The target is a DUF1292 domain-containing protein from Paenibacillaceae, and the sequence used here may be just one domain of it. The site combines a helical stretch rich in aspartate and glutamate with a neighbouring lysine-bearing loop and a few aromatic side chains.

Target sequence: MSVSITEAAMRRDAEGNYVGRTVFTLEGHAAHYEITFFSKKGKEWDYSLSFAGESGNEEQILELDAKLEEDDELFDRLLDAALDAEESDS

The binder is a 118-residue nanobody that starts as: ELQLVESGGGLVQAGGSLTVSCAASGFTFSRAYLGWSRQAPGKERELVAYITSKGITNYEDTVKGRFTISRDNAKNTLYLQMNSLKPEDTAMYYCARLRSRNLEPKYWGQGTQVTVSG

A model of the two together, with the target as the first chain:
């Protein structure tokens, strides 16, 4: 599955939690996707998947969500993009 | 094919030191969360240390201050330096790839035996 990452960011909220965001596209999918990451200590990550902007094909996003639960390479790539964005900030 | 191959185990006297290594292949090592688990006879396998893709480490209380986990992304190799070894550290030590979302080990190597006498 070919993935293209178009935006990535990581920030600390007022309580010090990590809030990350990666926007990406997939080959064969028309929609842009957004995955949001949350972690209190930067070690273990909750996530939420949605369309970035306009809604797309609901069957495709459900398939992607299922794939994220099983495909650790894809998940870690999207997370790493957000983590790298924080390290680039001064 | 994902592979995790441990090496460096052996017999060590109490108070001694030993480093175990894990050669990894079949996945993007630099992005993965990795860890060391151990299993003593008759006990459950337990995660004793892990390291995130960004180098953040964590240790079980019983090994904190004595064990050091590290990774070499250029060599796709994970290490565990064990100092001040005790007979209670005797176990099969397994390299593991962890899921970053819950820190759960998902894949395991064959293990390397560490035996601490004395």
């Amino acid at each position: 599955m070919s993935v293209s990452i178009t935006e990535a960011a990581m920030r600390r909220d007022a309580e010090g939690n990590y809030v990350g965001r990666t926007v990406f596209t997939l080959e064969g999918h028309a929609a842009h996707y957004e995955i949001t990451f949350f972690s209190k200590k930067g070690k273990e990550w909750d996530y939420s998947l949605s369309f970035a902007g306009e809604s797309g094909n609901e069957e495709q996003i459900l398939e992607l969500d299922a794939k994220l639960e099983e495909d650790d390479e894809l998940f870690d790539r999207l997370l790493d993009a957000a983590l790298d964005a924080e390290e680039s900030d001064s | 094919e994902l592979q995790l191959v441990e090496s460096g185990g052996g017999l060590v006297q109490a108070g001694g030191s030993l480093t175990v290594s894990c050669a990894a292949s079949g996945f993007t090592f630099s992005r993965a969360y990795l860890g060391w688990s151990r299993q003593a006879p008759g006990k459950e396998r337990e995660l004793v240390a892990y390291i995130t893709s960004k180098g953040i480490t964590n240790y079980e209380d019983t090994v904190k201050g004595r064990f050091t986990i590290s990774r070499d992304n250029a060599k796709n190799t994970l290490y565990l330096q064990m100092n001040s070894l005790k007979p209670e550290d005797t176990a099969m030590y397994y390299c593991a790839r962890l899921r970053s979302r819950n820190l759960e080990p998902k894949y395991w190597g064959q293990g390397t035996q560490v035996t601490v006498s004395g």

Every structure described here, and every gain, loss or tie in binding, comes from computation rather than measurement. Numbering is sequential along each chain, not by an antibody scheme. Each candidate is made from and compared with the current lead, the best design so far, which at first is the starting nanobody.

What happens when the binder's CDR3 changes arginine 97 to leucine, arginine 99 to tyrosine and arginine 101 to proline?

The candidate is predicted to bind far more weakly and is dropped. In the lead, Arg97 forms salt bridges with target Glu73 and Asp76, Arg99 pairs with target Asp72, and Arg101 hydrogen-bonds to the backbone of target Leu68 and Glu69. The candidate cannot be placed reliably, so its contacts are unknown, but removing so much positive charge opposite an acidic surface is a likely cause.

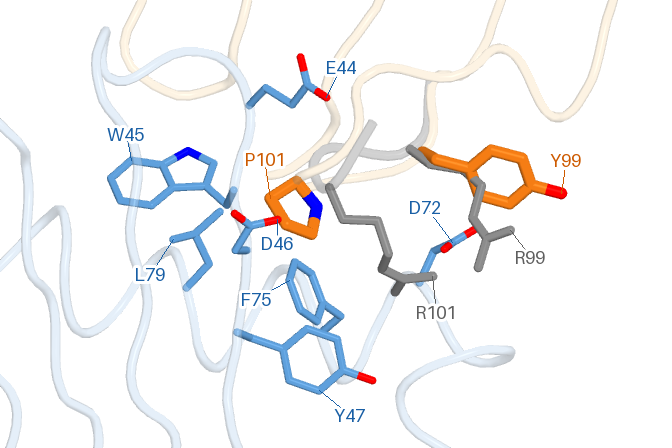
Arginine 101 to proline and arginine 99 to tyrosine are overlaid on the lead's pose near target Tyr47, Asp72 and Phe75, with old side chains gray, new ones orange and target residues blue. Here and below, any dashes link polar atoms that lie close in one sampled model; the text follows the consensus of the predictions, so the two can differ.

How does the binder fare with threonine 28 to isoleucine, tyrosine 33 to tryptophan and serine 100 to tyrosine?

Predicted affinity is much lower, so the lead stands. The original residues all make hydrogen bonds: Thr28 to target Glu73, Tyr33 to target Trp45, and Ser100 to target Asp76 and, backbone to backbone, Trp45. No dependable complex emerges, though lost hydrogen bonds and added bulk could both contribute.

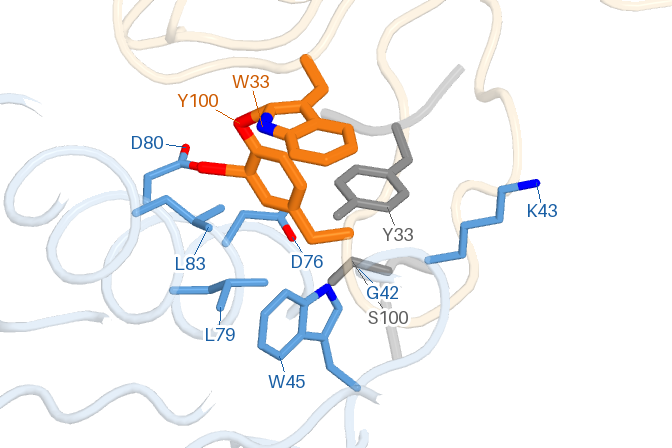
Serine 100 to tyrosine and tyrosine 33 to tryptophan appear beside target Lys43, Trp45 and Asp76.

What about lysine 54 to arginine and asparagine 58 to aspartate in CDR2, with arginine 101 to serine?

This candidate is predicted to bind more tightly and becomes the current lead. Arg54 keeps the lysine's salt bridges to target Asp80 and Asp84, while Asp58 turns a hydrogen bond with target Lys43 into a salt bridge. Ser101 gives up the arginine's hydrogen bonds and rests against target Tyr47 and Phe75, and binder Arg99 gains hydrogen bonds to target Tyr47 and the Leu68 backbone. Better charge pairing and more room in CDR3 may both help.

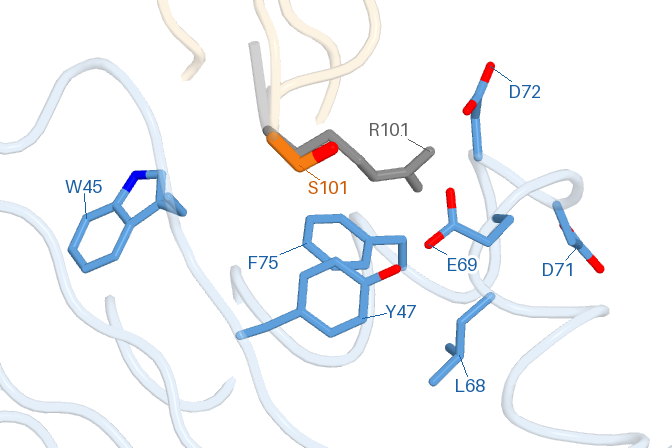
Arginine 101 to serine is shown among target Tyr47, Leu68, Glu69 and Phe75.

What follows from threonine 28 to asparagine, arginine 99 to leucine and asparagine 102 to leucine?

Predicted affinity falls sharply, and the mutations are discarded. Binder Asn102 only grazes target Glu44, but Thr28 hydrogen-bonds to target Glu73, and Arg99 engages target Asp72, Tyr47 and nearby backbone. Leucine cannot reproduce the arginine's polar contacts, a plausible explanation in the absence of a trustworthy structure.

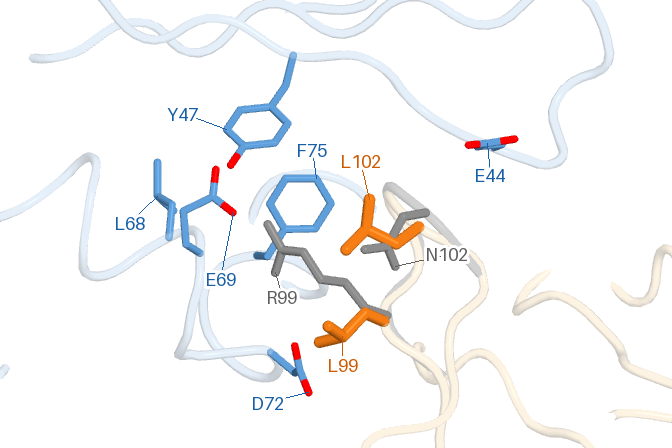
Arginine 99 to leucine and asparagine 102 to leucine are overlaid on the lead's pose near target Glu44, Tyr47 and Asp72.

And if arginine 99 to leucine comes with serine 101 to tryptophan?

The pair is also predicted to bind far more weakly, leaving the lead in place. Its position on the target is uncertain. The salt bridge to target Asp72 is again impossible, and tryptophan may fit poorly where serine meets target Tyr47 and Phe75. The repeat casts suspicion on binder Leu99 without isolating it.

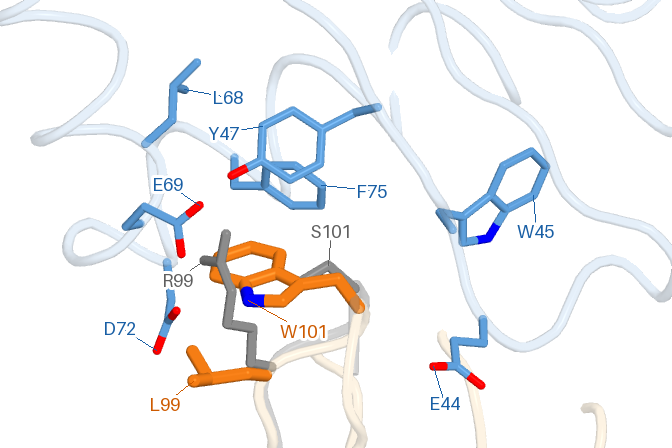
Serine 101 to tryptophan and arginine 99 to leucine are overlaid on the lead's pose beside target Tyr47, Asp72 and Phe75.

What do arginine 31 to glutamate, arginine 54 to tryptophan and asparagine 102 to histidine do?

They give a much lower predicted affinity and are not kept. Binder Arg31 pairs with target Asp80, whereas Glu31 puts a like charge beside it. Trp54 lies against target Tyr18, Leu83 and Glu86 but forfeits the salt bridges to Asp80 and Asp84. His102 stays marginal at target Glu44, and binder Arg99 and Ser101 lose touch with target Tyr47. The extra packing apparently cannot replace charge complementarity.

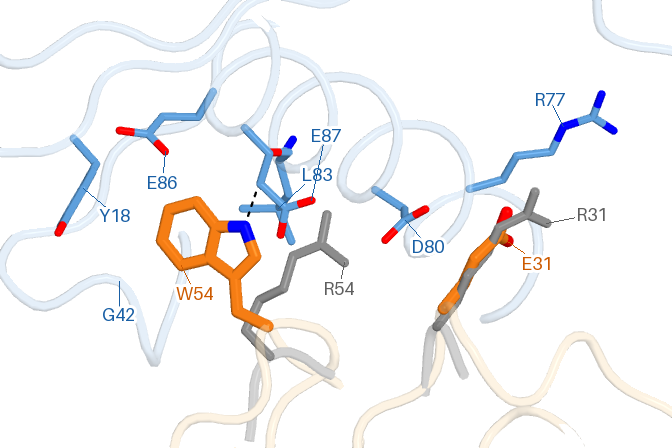
Arginine 54 to tryptophan and arginine 31 to glutamate are drawn with target Tyr18, Arg77, Asp80 and Leu83.

How does a candidate with phenylalanine 27 to arginine, serine 100 to tyrosine and serine 101 to phenylalanine compare?

It is predicted to bind far more weakly and is set aside. Binder Phe27 hardly reaches target Glu73, while Ser100 bonds to the backbone of target Trp45 and Ser101 sits against target Tyr47 and Phe75. Adjacent aromatic rings may crowd this close approach, although no reliable placement confirms that.

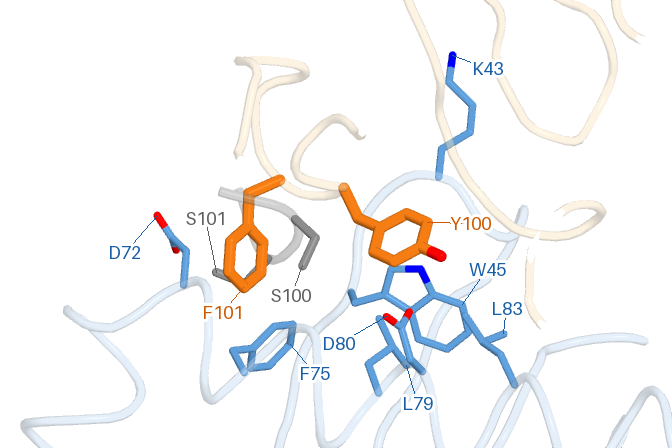
Serine 100 to tyrosine and serine 101 to phenylalanine appear near target Trp45, Phe75 and Leu79.

What is the effect of asparagine 102 to aspartate with tyrosine 107 to phenylalanine?

Predicted affinity is essentially unchanged, and the current lead stays. Binder Asp102 skims target Glu44 just as the asparagine does. Phe107 lacks the tyrosine's faint contact with target Asp72, and binder Lys106 stops packing against that aspartate. Both mutated positions seem peripheral enough to tolerate similarly shaped replacements.

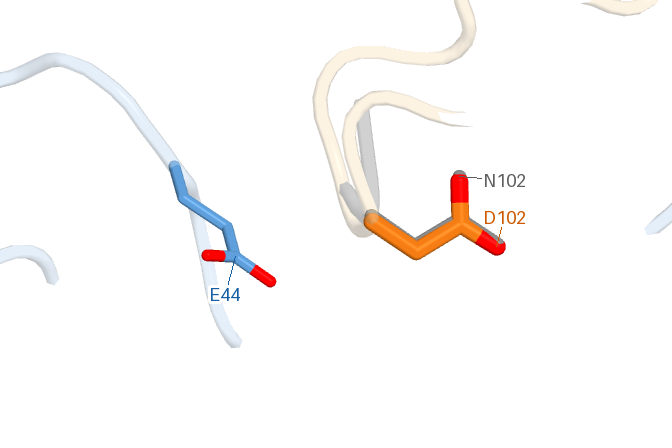
Asparagine 102 to aspartate is shown next to target Glu44.

What comes of leucine 34 to methionine, serine 100 to proline and lysine 106 to threonine?

Much weaker binding is predicted, so none is retained. Binder Leu34 has no consistent target contact, but Ser100 pairs with the backbone of target Trp45, and Lys106 forms a salt bridge with target Asp72. The new complex is too uncertain to read. Proline, being rigid and lacking an amide hydrogen, may disrupt the backbone pairing, while threonine removes a complementary charge.

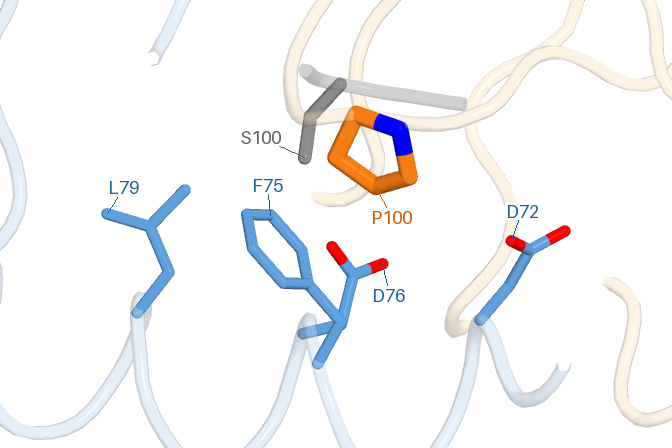
Serine 100 to proline is drawn with target Asp72, Phe75, Asp76 and Leu79.

Where do tyrosine 50 to aspartate, serine 100 to threonine and serine 101 to asparagine leave the binder?

Its predicted affinity is lower, and the lead holds. Binder position 50 only brushes target Lys43 either way. Thr100 meets target Phe75 and hydrogen-bonds to Asp76, but the backbone bond with target Trp45 shifts to binder Asn101, which lacks the serine's packing. Binder Thr52 gains contact with target Lys43, while binder Tyr33 and Arg99 lose hydrogen bonds to the target's Lys43 backbone and Tyr47, respectively. CDR3 appears to settle in a less favorable register.

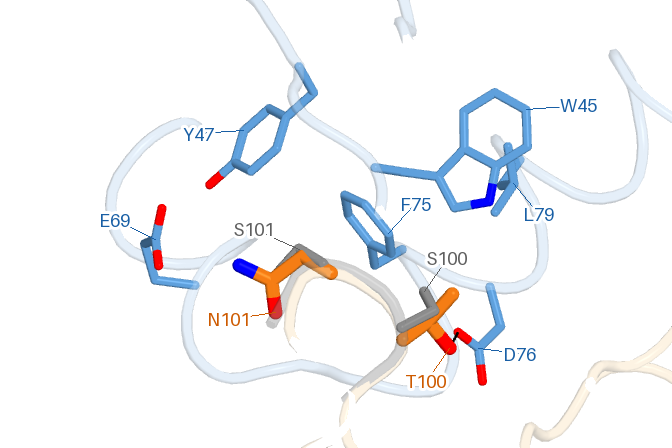
Serine 100 to threonine and serine 101 to asparagine appear among target Trp45, Tyr47, Phe75 and Asp76.

What if the mutations are arginine 31 to lysine, serine 100 to leucine and tyrosine 107 to aspartate?

The candidate is predicted to bind far more weakly and goes no further. Without a credible bound structure, the reasons are inferred. Binder Lys31 retains the charge that pairs with target Asp80, but Leu100 adds bulk where the backbone meets target Trp45, and Asp107 may bring negative charge near target Asp72, which the tyrosine just reaches.

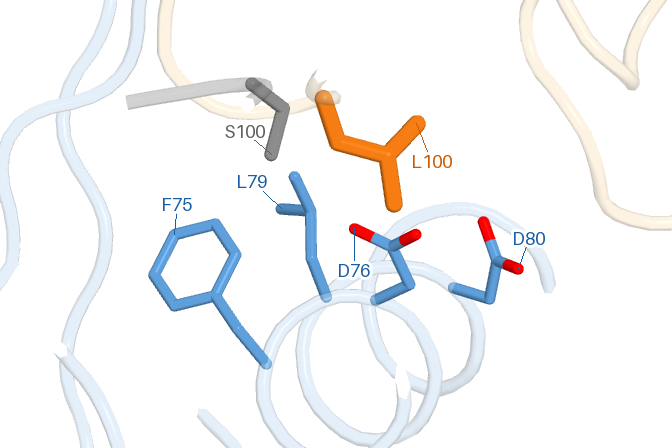
Serine 100 to leucine is shown beside target Phe75, Asp76, Leu79 and Asp80.

How do arginine 31 to aspartate, alanine 32 to lysine and serine 101 to methionine perform?

Predicted affinity is far lower, and the lead is unchanged. Binder Asp31 could repel target Asp80, the arginine's partner. Lys32 and Met101 put long side chains where alanine grazes target Asp76 and serine touches target Tyr47 and Phe75. Repulsion or crowding is plausible, but the new contacts cannot be established.

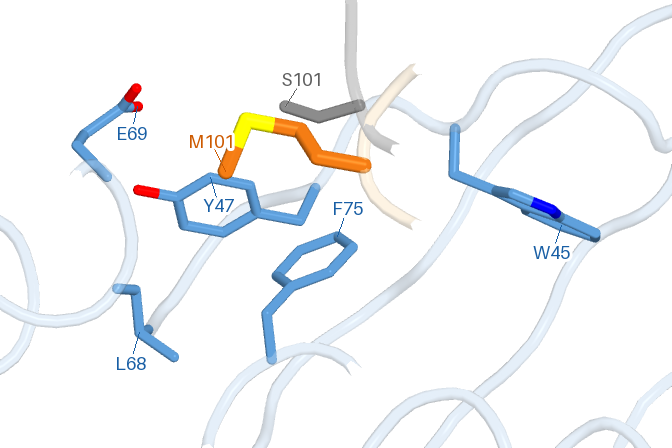
Serine 101 to methionine is drawn among target Trp45, Tyr47, Glu69 and Phe75.

What happens with phenylalanine 27 to leucine, arginine 31 to asparagine and tyrosine 107 to tryptophan?

Predicted affinity is higher, making this the current lead. Binder Asn31 still lies against target Asp76 and Asp80. It gives up the salt bridge to Asp80, but also removes a positive charge close to target Arg77, and that relief may outweigh the loss. Leu27 remains at the fringe of target Glu73, and Trp107 loses the tyrosine's slight contact with target Asp72, so the contacts do not explain any contribution from those two.

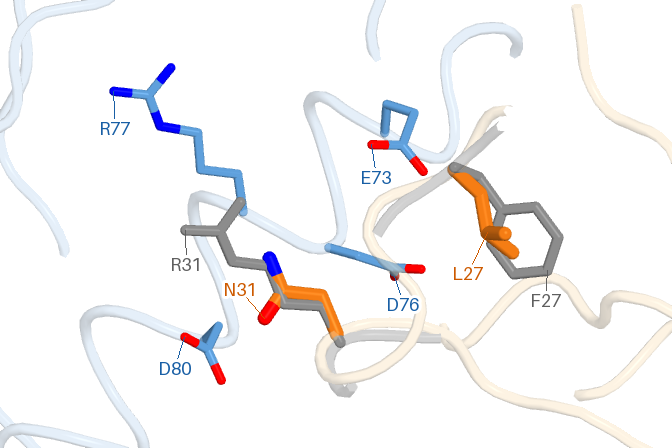
Arginine 31 to asparagine and phenylalanine 27 to leucine appear with target Glu73, Asp76, Arg77 and Asp80.

What about threonine 28 to alanine together with arginine 99 to glutamate?

This candidate is predicted to bind much more weakly and is rejected. Alanine lacks the hydroxyl that binder Thr28 offers target Glu73. Binder Arg99 hydrogen-bonds to the backbone of target Glu69 in this lead, and glutamate would instead present a negative charge to an acidic patch. Repulsion is likely, though no convincing bound arrangement is found.

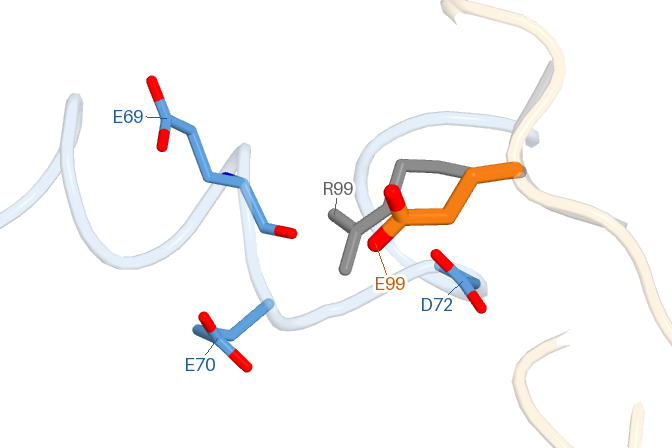
Arginine 99 to glutamate is overlaid on the lead's pose near target Glu69, Glu70 and Asp72.

How does the binder respond to isoleucine 56 to leucine and lysine 106 to serine?

It is predicted to bind more tightly, and both mutations enter the current lead. Leu56 extends the isoleucine's contact with target Lys43 to Gly42, while binder Thr52 gains packing and binder Thr57 a backbone hydrogen bond with that lysine. Ser106 trades a hydrogen bond to the backbone of target Glu70 for one to Asp72, which also gains a salt bridge from binder Arg97. A closer fit at either patch could account for the gain.

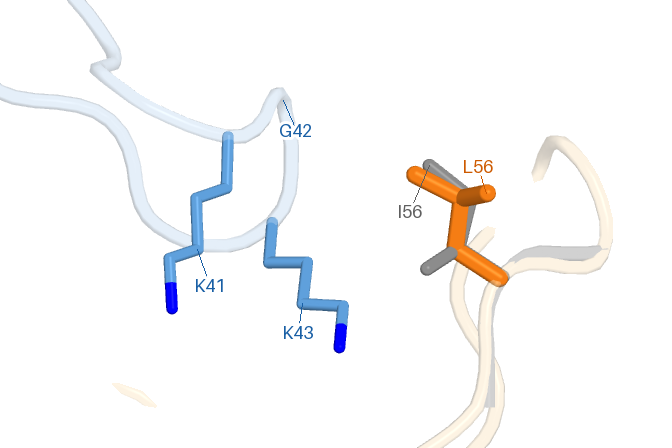
Isoleucine 56 to leucine is shown against target Lys41, Gly42 and Lys43.

What results from asparagine 31 to serine, serine 100 to alanine and serine 101 to tyrosine?

Predicted affinity is lower, so the lead is kept. Binder Ser31 gains a hydrogen bond to target Asp80 but loses contact with Asp76. Ala100 preserves the backbone bond to target Trp45 and touches Phe75, yet cannot make the serine's hydrogen bond to Asp76. Tyr101 keeps the aromatic contacts and adds target Glu69, while binder Arg54 loses a salt bridge to target Glu87. The losses may outweigh the additions.

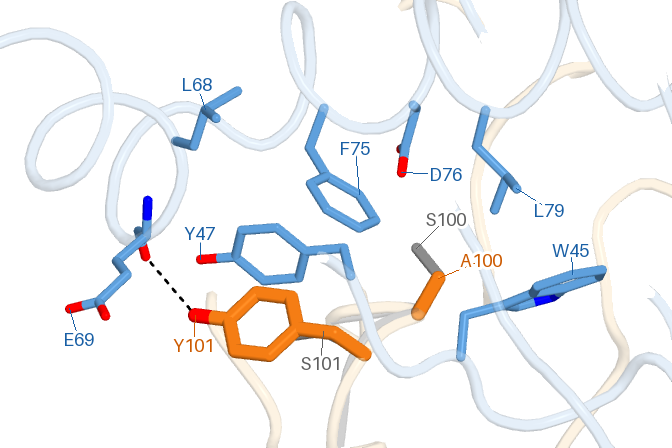
Serine 101 to tyrosine and serine 100 to alanine appear among target Trp45, Tyr47, Glu69, Phe75 and Asp76.

Which design comes out best overall?

It is the lead carrying Leu27, Asn31, Arg54, Leu56, Asp58, Ser101, Ser106 and Trp107, which is predicted to bind far more tightly than the starting nanobody.

Its sequence is: ELQLVESGGGLVQAGGSLTVSCAASGLTFSNAYLGWSRQAPGKERELVAYITSRGLTDYEDTVKGRFTISRDNAKNTLYLQMNSLKPEDTAMYYCARLRSSNLEPSWWGQGTQVTVSG

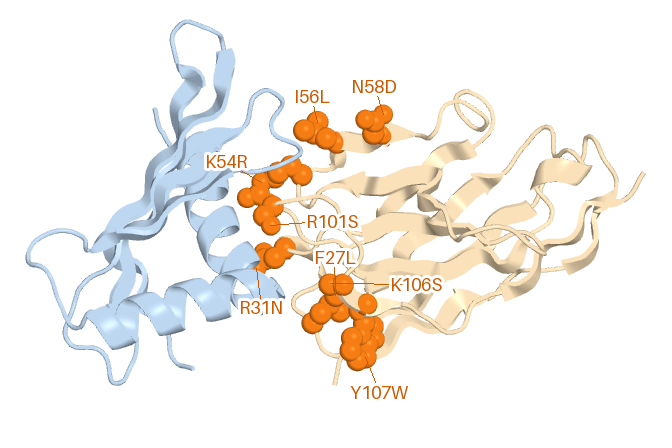
The whole final complex shows the target in pale blue and the binder in pale orange, with side chains that differ from the start as orange spheres.

What does this target want from a binder?

The mutations all come in groups, so individual roles remain inferences. The predictions favor positive charge facing the acidic helical surface: binder Arg54 at target Asp80, Asp84 and Glu87, binder Arg97 at target Asp72, Glu73 and Asp76, and binder Arg99 at target Asp72. They also favor surrounding target Lys43 with the binder's acidic Asp58 and with packing from its Tyr33, Thr52 and Leu56.

Elsewhere they favor small, neutral, polar binder residues: Thr28 at target Glu73, Asn31 near target Arg77 and Asp80, Ser106 at target Asp72, and Ser101 against target Tyr47 and Phe75. Binder Ser100, which bonds to target Trp45 and Asp76, looks especially worth keeping, since every candidate replacing it has lower predicted affinity. The predictions disfavor neutral or acidic replacements for the binder's arginines at 54, 97 and 99, an acid at position 31, and bulk or proline at position 100.